The target is a DUF2267 domain-containing protein from Alphaproteobacteria, and its sequence, possibly one domain of the full protein, is: MEELINRIMAAAGIEEDVAKNAIGIILGFLNKEGPEDKMELIFDALPGAKELVDARAAAGSGGGFLSGLGSMMGGGMGAMAALNELTNAGLDMDGVQSVVKELVSYAKEKAGDDVVNEVVSQIPGLSQIV
The binder is an 89-residue minibinder, and the starting design is: HRRRIEEELERIERIARRIIREAKAVFRRYLRRRRLRQRLRRQGAAAAEAGKYAPSPEEMRAVTFYFRLYIGAIIALVIVEDERKKLHQ

Backbone model:
């Protein structure tokens, strides 16, 4: 996990705390929107990633069972909450793109190409645009 | 066979880059209005004045749709880059 955080800091030019927050927000969004079984495989391959998502659960990353108080944080739109939280964390859209790129590359290295490909195939609307 | 794969990767890349550009335009518009709304509230503006810059239901749906596509398009670009490397090795 420290390797991923360092790669993100270098690629996006951001501080460690910003990188950790961004990882938590993006993985939280993907966990909410992506296939549950594939996201579990990704979290299993990325030790420490679930803790980062848990740290963001009360901050509006979408209500998961990980909030610590046992409530689902399902209020509002998860995608808009993620965008707002990334902006609040100090990222511009180029920074967000860099974080996602590094995170996906790392996940492919640890969890394998097939799992990552399956997650992207489940994102609503992507196949419809092609 | 190889040429067909390369052509498909190029098509996916073009679509993904278009989605990223379109999504960024949507996000810039939304975020600019959000910042204005926040500034007006900090300056003590009436709720009705700050409310002029609240996102419409249509804008909220567009931001949601494009954020999902934006994340997916970035992932697709990573996949395309990796597949190209395999073809050239």
């Amino acid at each position: 996990m420290e390797e991923l955080i360092n790669r993100i800091m270098a690629a996006a030019g951001i501080e460690e705390d910003v990188a950790k927050n961004a990882i938590g927000i993006i993985l939280g969004f993907l966990n909410k929107e992506g296939p549950e079984d594939k996201m579990e495989l990704i979290f299993d391959a990325l030790p420490g990633a679930k803790e980062l998502v848990d740290a963001r659960a009360a901050a509006g990353s979408g209500g998961g069972f990980l909030s610590g108080l046992g409530s689902m944080m399902g209020g509002g739109m998860g995608a808009m909450a993620a965008l707002n939280e990334l902006t609040n964390a100090g990222l511009d859209m180029d920074g967000v793109q860099s974080v996602v790129k590094e995170l996906v590359s790392y996940a492919k290295e640890k969890a394998g190409d097939d799992v990552v490909n399956e997650v992207v195939s489940q994102i609503p609307g992507l196949s419809q645009i092609v | 066979h190889r040429r067909r794969i390369e052509e498909e990767l190029e098509r996916i890349e073009r679509i993904a880059r278009r989605i990223i550009r379109e999504a960024k335009a949507v996000f810039r518009r939304y975020l600019r209005r959000r910042r204005l709304r926040q500034r007006l509230r900090r300056q003590g503006a009436a709720a009705a004045e700050a409310g002029k810059y609240a996102p419409s239901p249509e804008e909220m749906r567009a931001v949601t749709f494009y954020f999902r596509l934006y994340i997916g398009a970035i992932i697709a670009l990573v996949i395309v880059e990796d597949e190209r490397k395999k073809l050239h090795q």

The site on the target is mostly helical. Its greasy part includes F29, A79, M80, A82, L83, M93, V100, V104 and V120, with I129 near the end of the chain. Around that lie polar and charged residues: E33, N84, N88, D94, Q97, K101, K108 and D113.

The binder meets this surface with two helices, which I'll call helix 1 and helix 3. On helix 1, I15 and I19 touch target I129, K24 reaches M93, D94 and Q97, F27 covers L83 and M93, and Y30 and R34 both reach N84. On helix 3, F67 sits among F29, A79, A82, L83 and L86, R68 pairs with E33, Y70 meets M93, and I74, I75 and V78 run along the V100 to V104 stretch. D82 and K86 pair with K108 and D113.

All the structures and binding outcomes here are computed; nothing has been measured. Each mutant is built on the current lead, which at first is the starting design.

The first mutant combines three mutations: R to E at position 11, K to E at position 24 and F to R at position 67. Together they are predicted to impair binding severely. In the lead, K24 forms a salt bridge with target D94 and an H-bond to Q97, while F67 fills a greasy pocket lined by F29, A79, A82, L83 and L86. R11 has only marginal contact with V130. The model gives no reliable placement for the mutant, so there are no new contacts to read. A likely reason is charge in the wrong places: E24 would face D94, and R67 would put a positive charge among hydrophobic residues. The three effects can't be separated, and the lead stays.

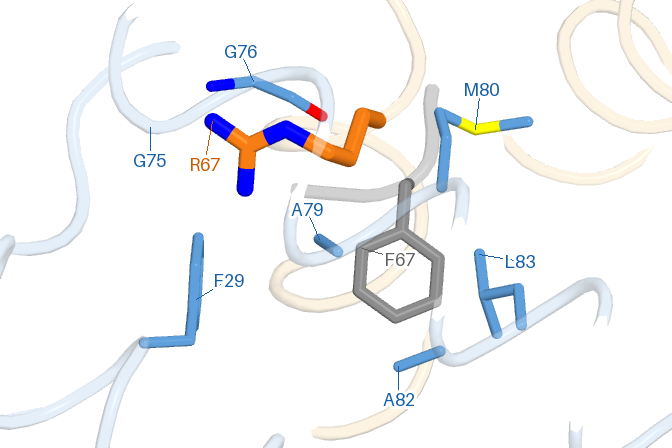
F to R at position 67, with target residues F29, G75, G76, A79, M80, A82 and L83; the old side chain is gray, the new one orange and the target blue. Here and below, any dashes link polar atoms that lie close in one sampled model; the description keeps to bonds found in a majority of the models.

Next is E to L at position 6, on helix 1. Predicted binding is essentially unchanged. Neither E6 nor L6 has a steady contact with the target, which probably explains the flat result. Y70 loses its contact with M93 in this model, without a visible cost. The lead is kept as it is.

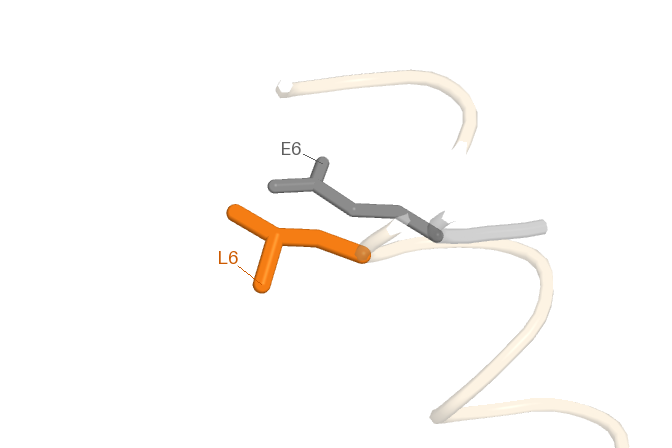
E to L at position 6, with no target residue close enough to be drawn.

K to M at position 86, near the end of helix 3, is predicted to be tolerated. K86 makes a salt bridge with target D113; M86 can't, and it finds no steady contact of its own. Elsewhere, R68 gains an H-bond to the backbone of G75. The salt bridge seems to contribute little here, perhaps because it sits at the edge of the interface. The mutation isn't carried forward.

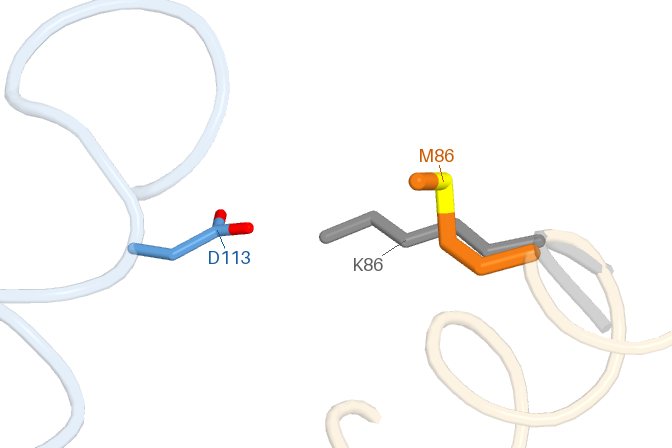
K to M at position 86, with target residue D113.

E to D at position 81, also on helix 3, leaves predicted binding about where it was. E81 only grazes target K101, and the shorter D81 doesn't reach it steadily. The charge is the same and there was little contact to lose, so a neutral result is unsurprising. The lead doesn't change.

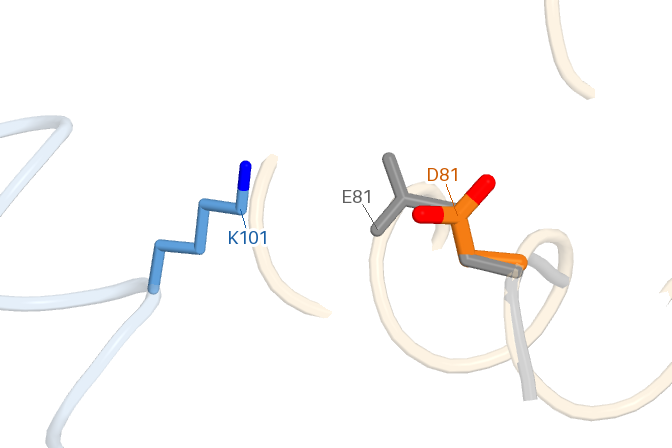
E to D at position 81, with target residue K101.

Another triple mutant has I to Y at position 19, K to V at position 24 and F to Y at position 67. Predicted binding is weaker. Y19 still touches I129. V24 keeps the contact with M93 but loses both the salt bridge with D94 and the H-bond to Q97. Y67 still meets F29, A79 and A82, but no longer L83 or L86. One plausible contributor is the polar hydroxyl that Y brings to a greasy pocket, though the combination doesn't show which mutation does the harm. None of the three is kept.

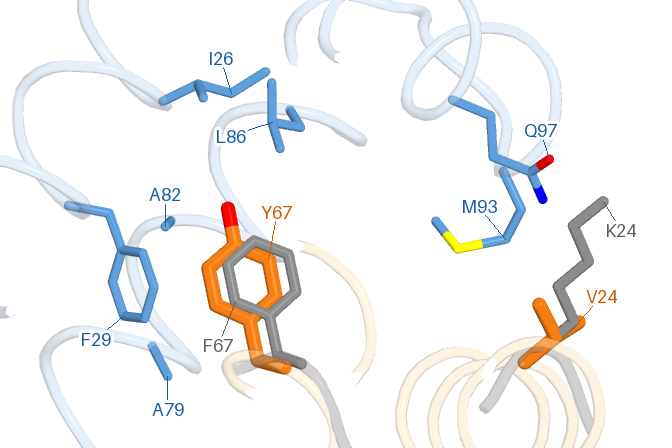
F to Y at position 67 and K to V at position 24, with target residues I26, F29, A79, A82, L86, M93 and Q97.

With R to K at position 11, on helix 1, there is no real change in predicted binding. R11 has a marginal contact with V130, and K11 has no steady one. Since the positive charge is retained and little contact existed, that fits. Small shifts appear elsewhere: Y70 now reaches Q97, while R68 lets go of F29. The lead remains the starting design.

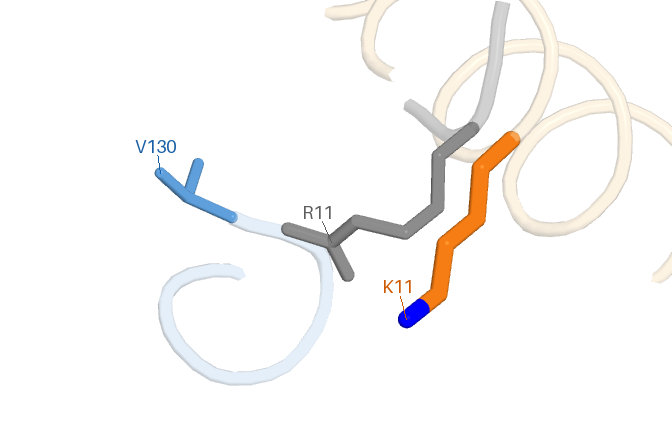
R to K at position 11, with target residue V130.

H to S at position 1, in the loop at the start of the chain, is predicted to improve binding. The contacts don't explain it: neither H1 nor S1 steadily touches the target, and no other contact changes. The gain is best taken as a computed result without a visible cause. S1 is carried forward, and this mutant becomes the current lead.

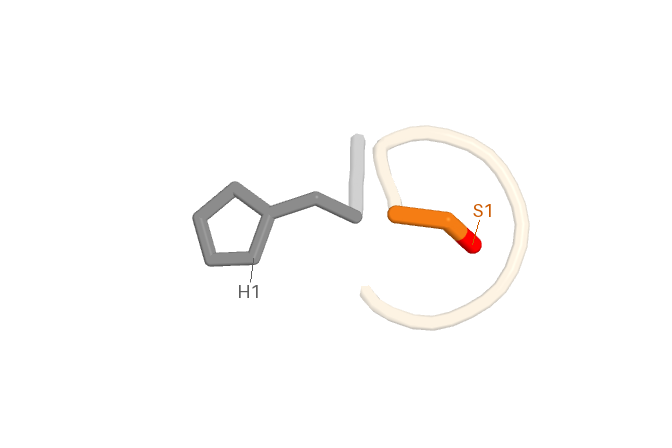
H to S at position 1, with no target residue close enough to be drawn.

On that new lead, I to T at position 74 is predicted to be neutral. I74 lies on helix 3 against target Q97, V100 and K101, and T74 touches the same three. The neighbors are partly polar, which may be why a smaller, more polar side chain is accepted. K24 loses its contacts with M93 and Q97 in this model, again with no visible penalty. I74 stays in the lead.

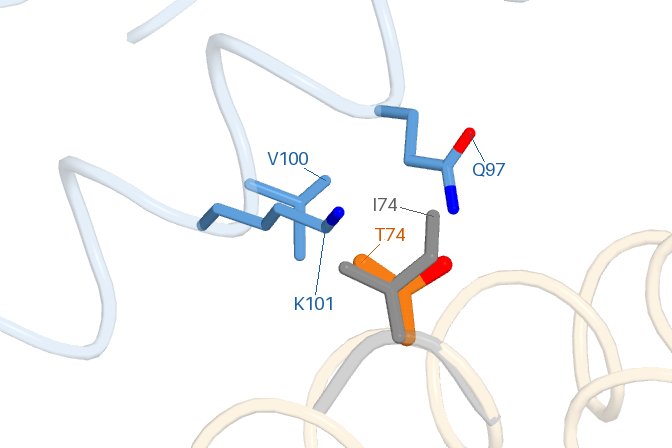
I to T at position 74, with target residues Q97, V100 and K101.

R to V at position 34, on helix 1, is predicted to be damaging. R34 forms H-bonds to target N84 and N88 and also lies against N84. V34 can't make those H-bonds and keeps only a slight contact with N84. F67 also loses its contact with L86. The simplest inference is that a hydrophobic side chain leaves two polar asparagines without a partner. R34 is retained.

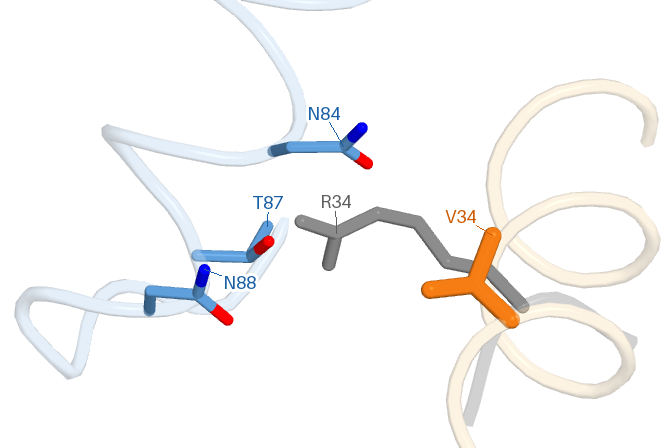
R to V at position 34, with target residues N84, T87 and N88.

For V to N at position 78, on helix 3, predicted binding is weaker. V78 touches K101, V104 and K108 in the lead. N78 keeps V104 and gains H-bonds to S105 and K108, so it makes more polar contacts and still loses out. Putting a polar side chain against V104 probably costs more than those H-bonds return. Other contacts go too, including the K86 salt bridge with D113 and the contact between Y70 and M93. The lead keeps V78.

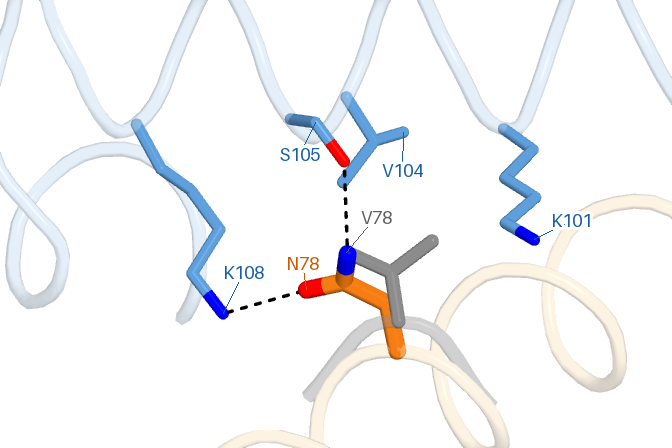
V to N at position 78, with target residues K101, V104, S105 and K108.

The next mutant carries R to G at position 34, R to F at position 68 and I to T at position 75. The combination is predicted to impair binding severely. G34 has no side chain to reach N84 and N88, so those H-bonds vanish. F68 touches F29, E33 and I123, but it can't form the salt bridge R68 has with E33. T75 holds on to V104 and V120 with a smaller, more polar side chain. Lost polar pairing at 34 and 68 is a reasonable suspect, but the three mutations aren't separated. The lead stands.

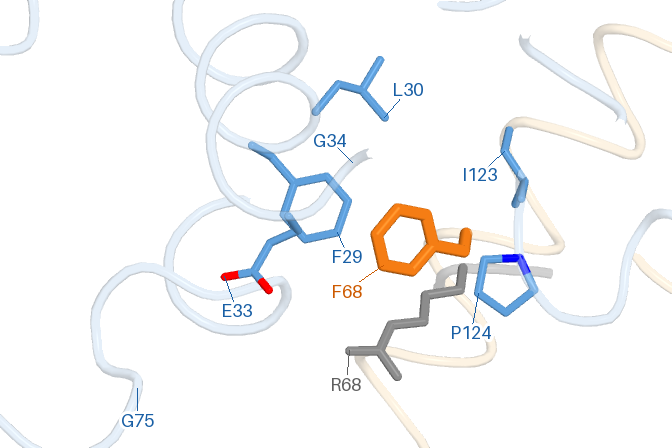
R to F at position 68, with target residues F29, L30, E33, G34, G75, I123 and P124.

K to Y at position 24 makes no appreciable difference to predicted binding. K24 contacts M93, pairs with D94 and H-bonds to Q97; Y24 keeps only the M93 contact. The aromatic ring may make up for the lost polar contacts by resting against M93. Either way, the salt bridge to D94 doesn't look essential. K24 remains in the lead.

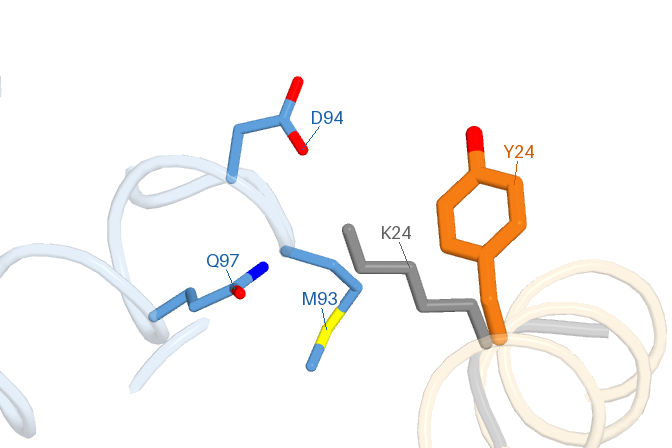
K to Y at position 24, with target residues M93, D94 and Q97.

I to V at position 15, on helix 1, is predicted to be tolerated. Both side chains rest against target I129, and V is simply a slightly smaller hydrophobic residue. The character of the contact is preserved, which fits the lack of change. The lead is unaltered.

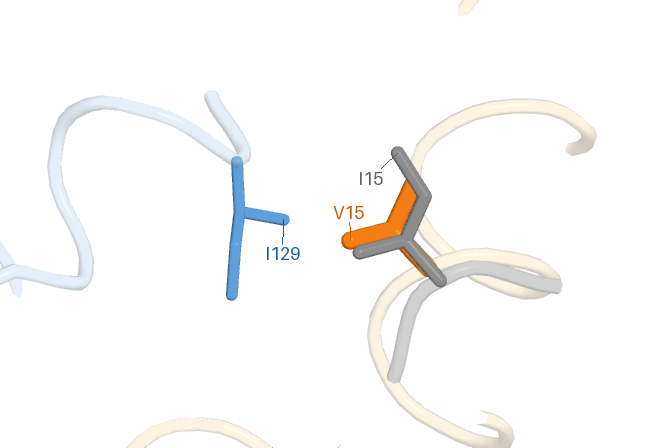
I to V at position 15, with target residue I129.

Three mutations on two helices come next: F to L at position 27, I to M at position 74 and I to T at position 75. As a set, they are predicted to impair binding. All three new residues touch the same target residues as the old ones: L27 meets L83 and M93, M74 meets Q97, V100 and K101, and T75 meets V104 and V120. R28 even gains a salt bridge with D94, while Y70 loses its H-bond to the backbone of M93. The contact list alone doesn't account for the drop; the polarity of T75 beside two valines may contribute. Nothing is carried forward.

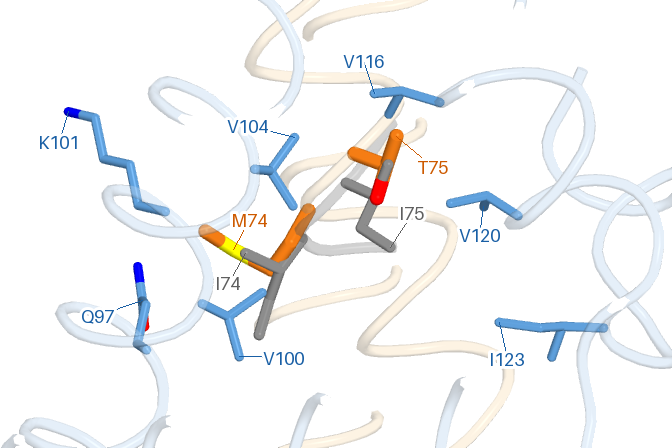
I to M at position 74 and I to T at position 75, with target residues Q97, V100, K101, V104, V116, V120 and I123.

Now L to I at position 36, T to S at position 64 and I to M at position 75 are combined, and predicted binding is stronger. L36 and I36 both lack a steady target contact. S64 keeps the H-bond to the backbone of G76 but gives up the contact with A79. M75 stays against V104 and V120, and I79 newly reaches N117. R68 gains an H-bond to the backbone of G75. A long, flexible hydrophobic side chain at 75 suits this greasy patch, but the gain belongs to the set, not to any one mutation. All three are carried forward alongside S1, giving a new current lead.

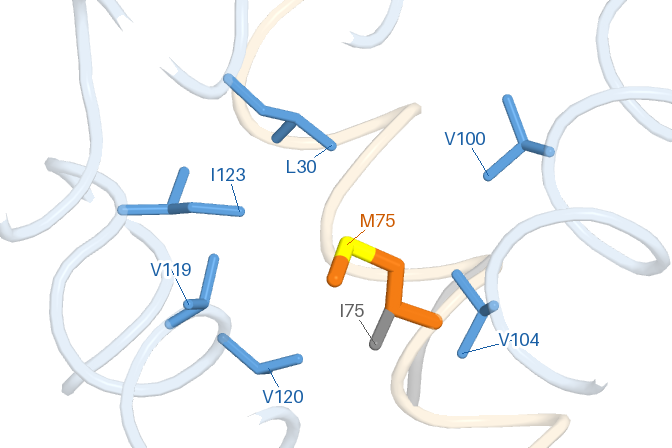
I to M at position 75, with target residues L30, V100, V104, V119, V120 and I123.

Y to H at position 70, on helix 3, is predicted to be damaging. Y70 lies against target M93 and H-bonds to its backbone. H70 loses both and has only a fleeting contact with V96. H is smaller and more polar than Y, so it is probably a poorer match for this hydrophobic spot. K24 regains M93, but that doesn't rescue the mutant. Y70 stays.

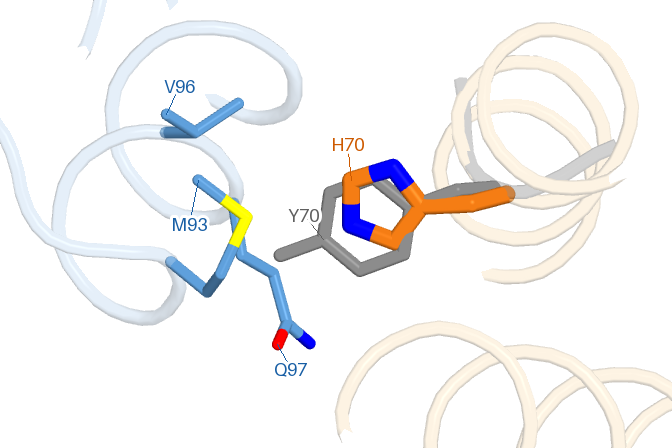
Y to H at position 70, with target residues M93, V96 and Q97.

With Y to F at the same position 70, predicted binding holds steady. F70 lacks the hydroxyl, so the H-bond to the M93 backbone is gone, and the ring now touches V96 and Q97 instead of M93. Set beside H70, this suggests that a large hydrophobic ring matters more here than the H-bond. The lead keeps Y70.

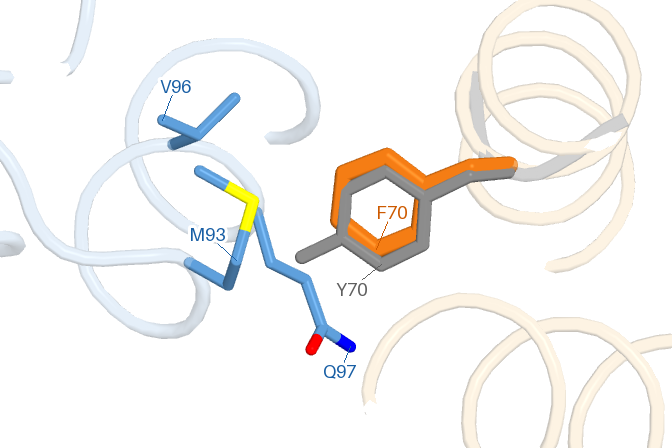
Y to F at position 70, with target residues M93, V96 and Q97.

E to R at position 8, on helix 1, is predicted to make little difference. E8 has no steady target contact, and R8 only brushes V130. Even a full reversal of charge goes unnoticed, presumably because nothing on the target engages this position closely. R68 loses its H-bond to the backbone of G75 at no evident cost. The mutation is left out of the lead.

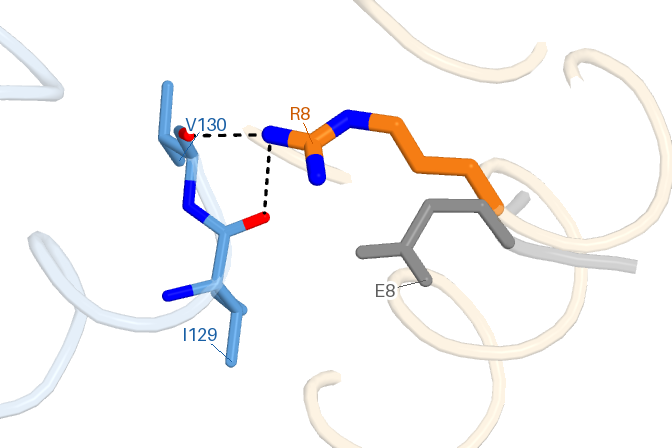
E to R at position 8, with target residues I129 and V130.

Finally, F to V at position 27 is predicted to be neutral. F27 and V27 both touch L83 and M93, so the smaller side chain still offers a hydrophobic surface to a hydrophobic patch. Around it contacts reshuffle: R28 gains a salt bridge with D94, while R34 loses its contact against N84 but not its H-bonds, and F67 loses F29. The lead stays as it is.

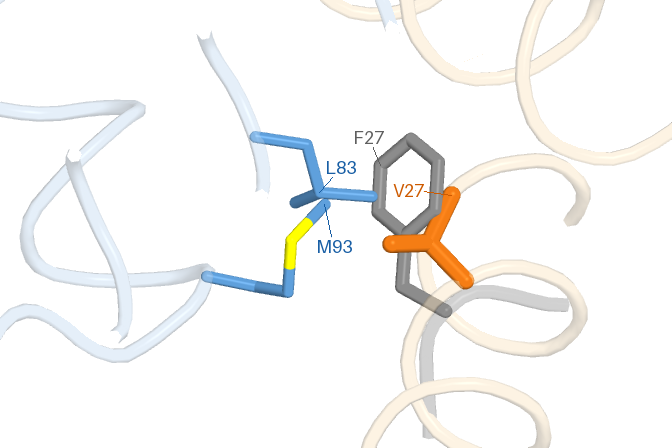
F to V at position 27, with target residues L83 and M93.

The best design is therefore the one carrying S1, I36, S64 and M75, and its predicted binding is far stronger than the starting design's. Its sequence is: SRRRIEEELERIERIARRIIREAKAVFRRYLRRRRIRQRLRRQGAAAAEAGKYAPSPEEMRAVSFYFRLYIGAIMALVIVEDERKKLHQ

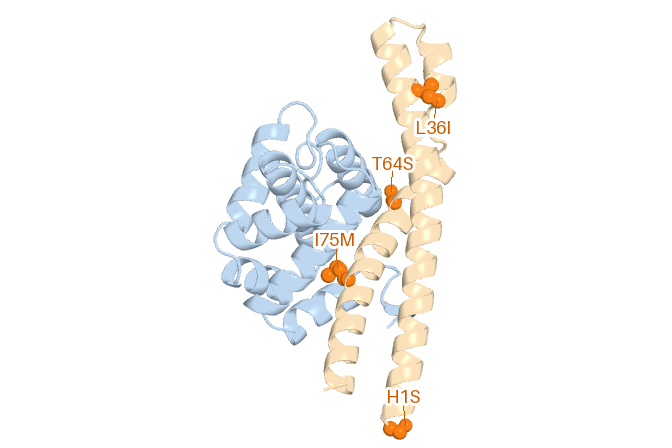
The whole final complex, with the target pale blue, the binder pale orange and the side chains that differ from the start shown as orange spheres.

So what does this target want from a binder, as far as the predictions go?

They favor a hydrophobic strip along helix 3. Position 78 should stay hydrophobic against K101 and V104, since N is worse there even with new H-bonds. Position 75 faces V104 and V120: M appears in a set that improves, while T appears only in sets that lose, so a hydrophobic residue is the better bet, though neither is tested alone. Position 74 is more forgiving and accepts T. Position 70 wants a large aromatic ring, Y or F, and not H. At 67, keep F in its pocket of F29, A79, A82, L83 and L86; R and Y both appear in losing combinations, so the support is suggestive rather than clean.

On helix 1, position 34 needs a side chain that can H-bond to N84 and N88. R does this, and V alone is predicted to be damaging. Positions 15 and 27 need something hydrophobic, but the exact size matters less, as V is accepted at both. Position 24 tolerates Y, so its salt bridge with D94 is optional, but an acidic residue facing D94 is best avoided on charge grounds. R68, paired with E33, is worth keeping, though its replacement is only seen alongside two others.

Salt bridges at the rim deserve less effort: losing the one between K86 and D113 costs nothing noticeable. Positions 6, 8, 11 and 81 have little or no target contact, and the single mutations there are neutral. The gain from S1 is a reminder that a prediction can shift without any contact to explain it, so treat it as a lead to test, not a rule.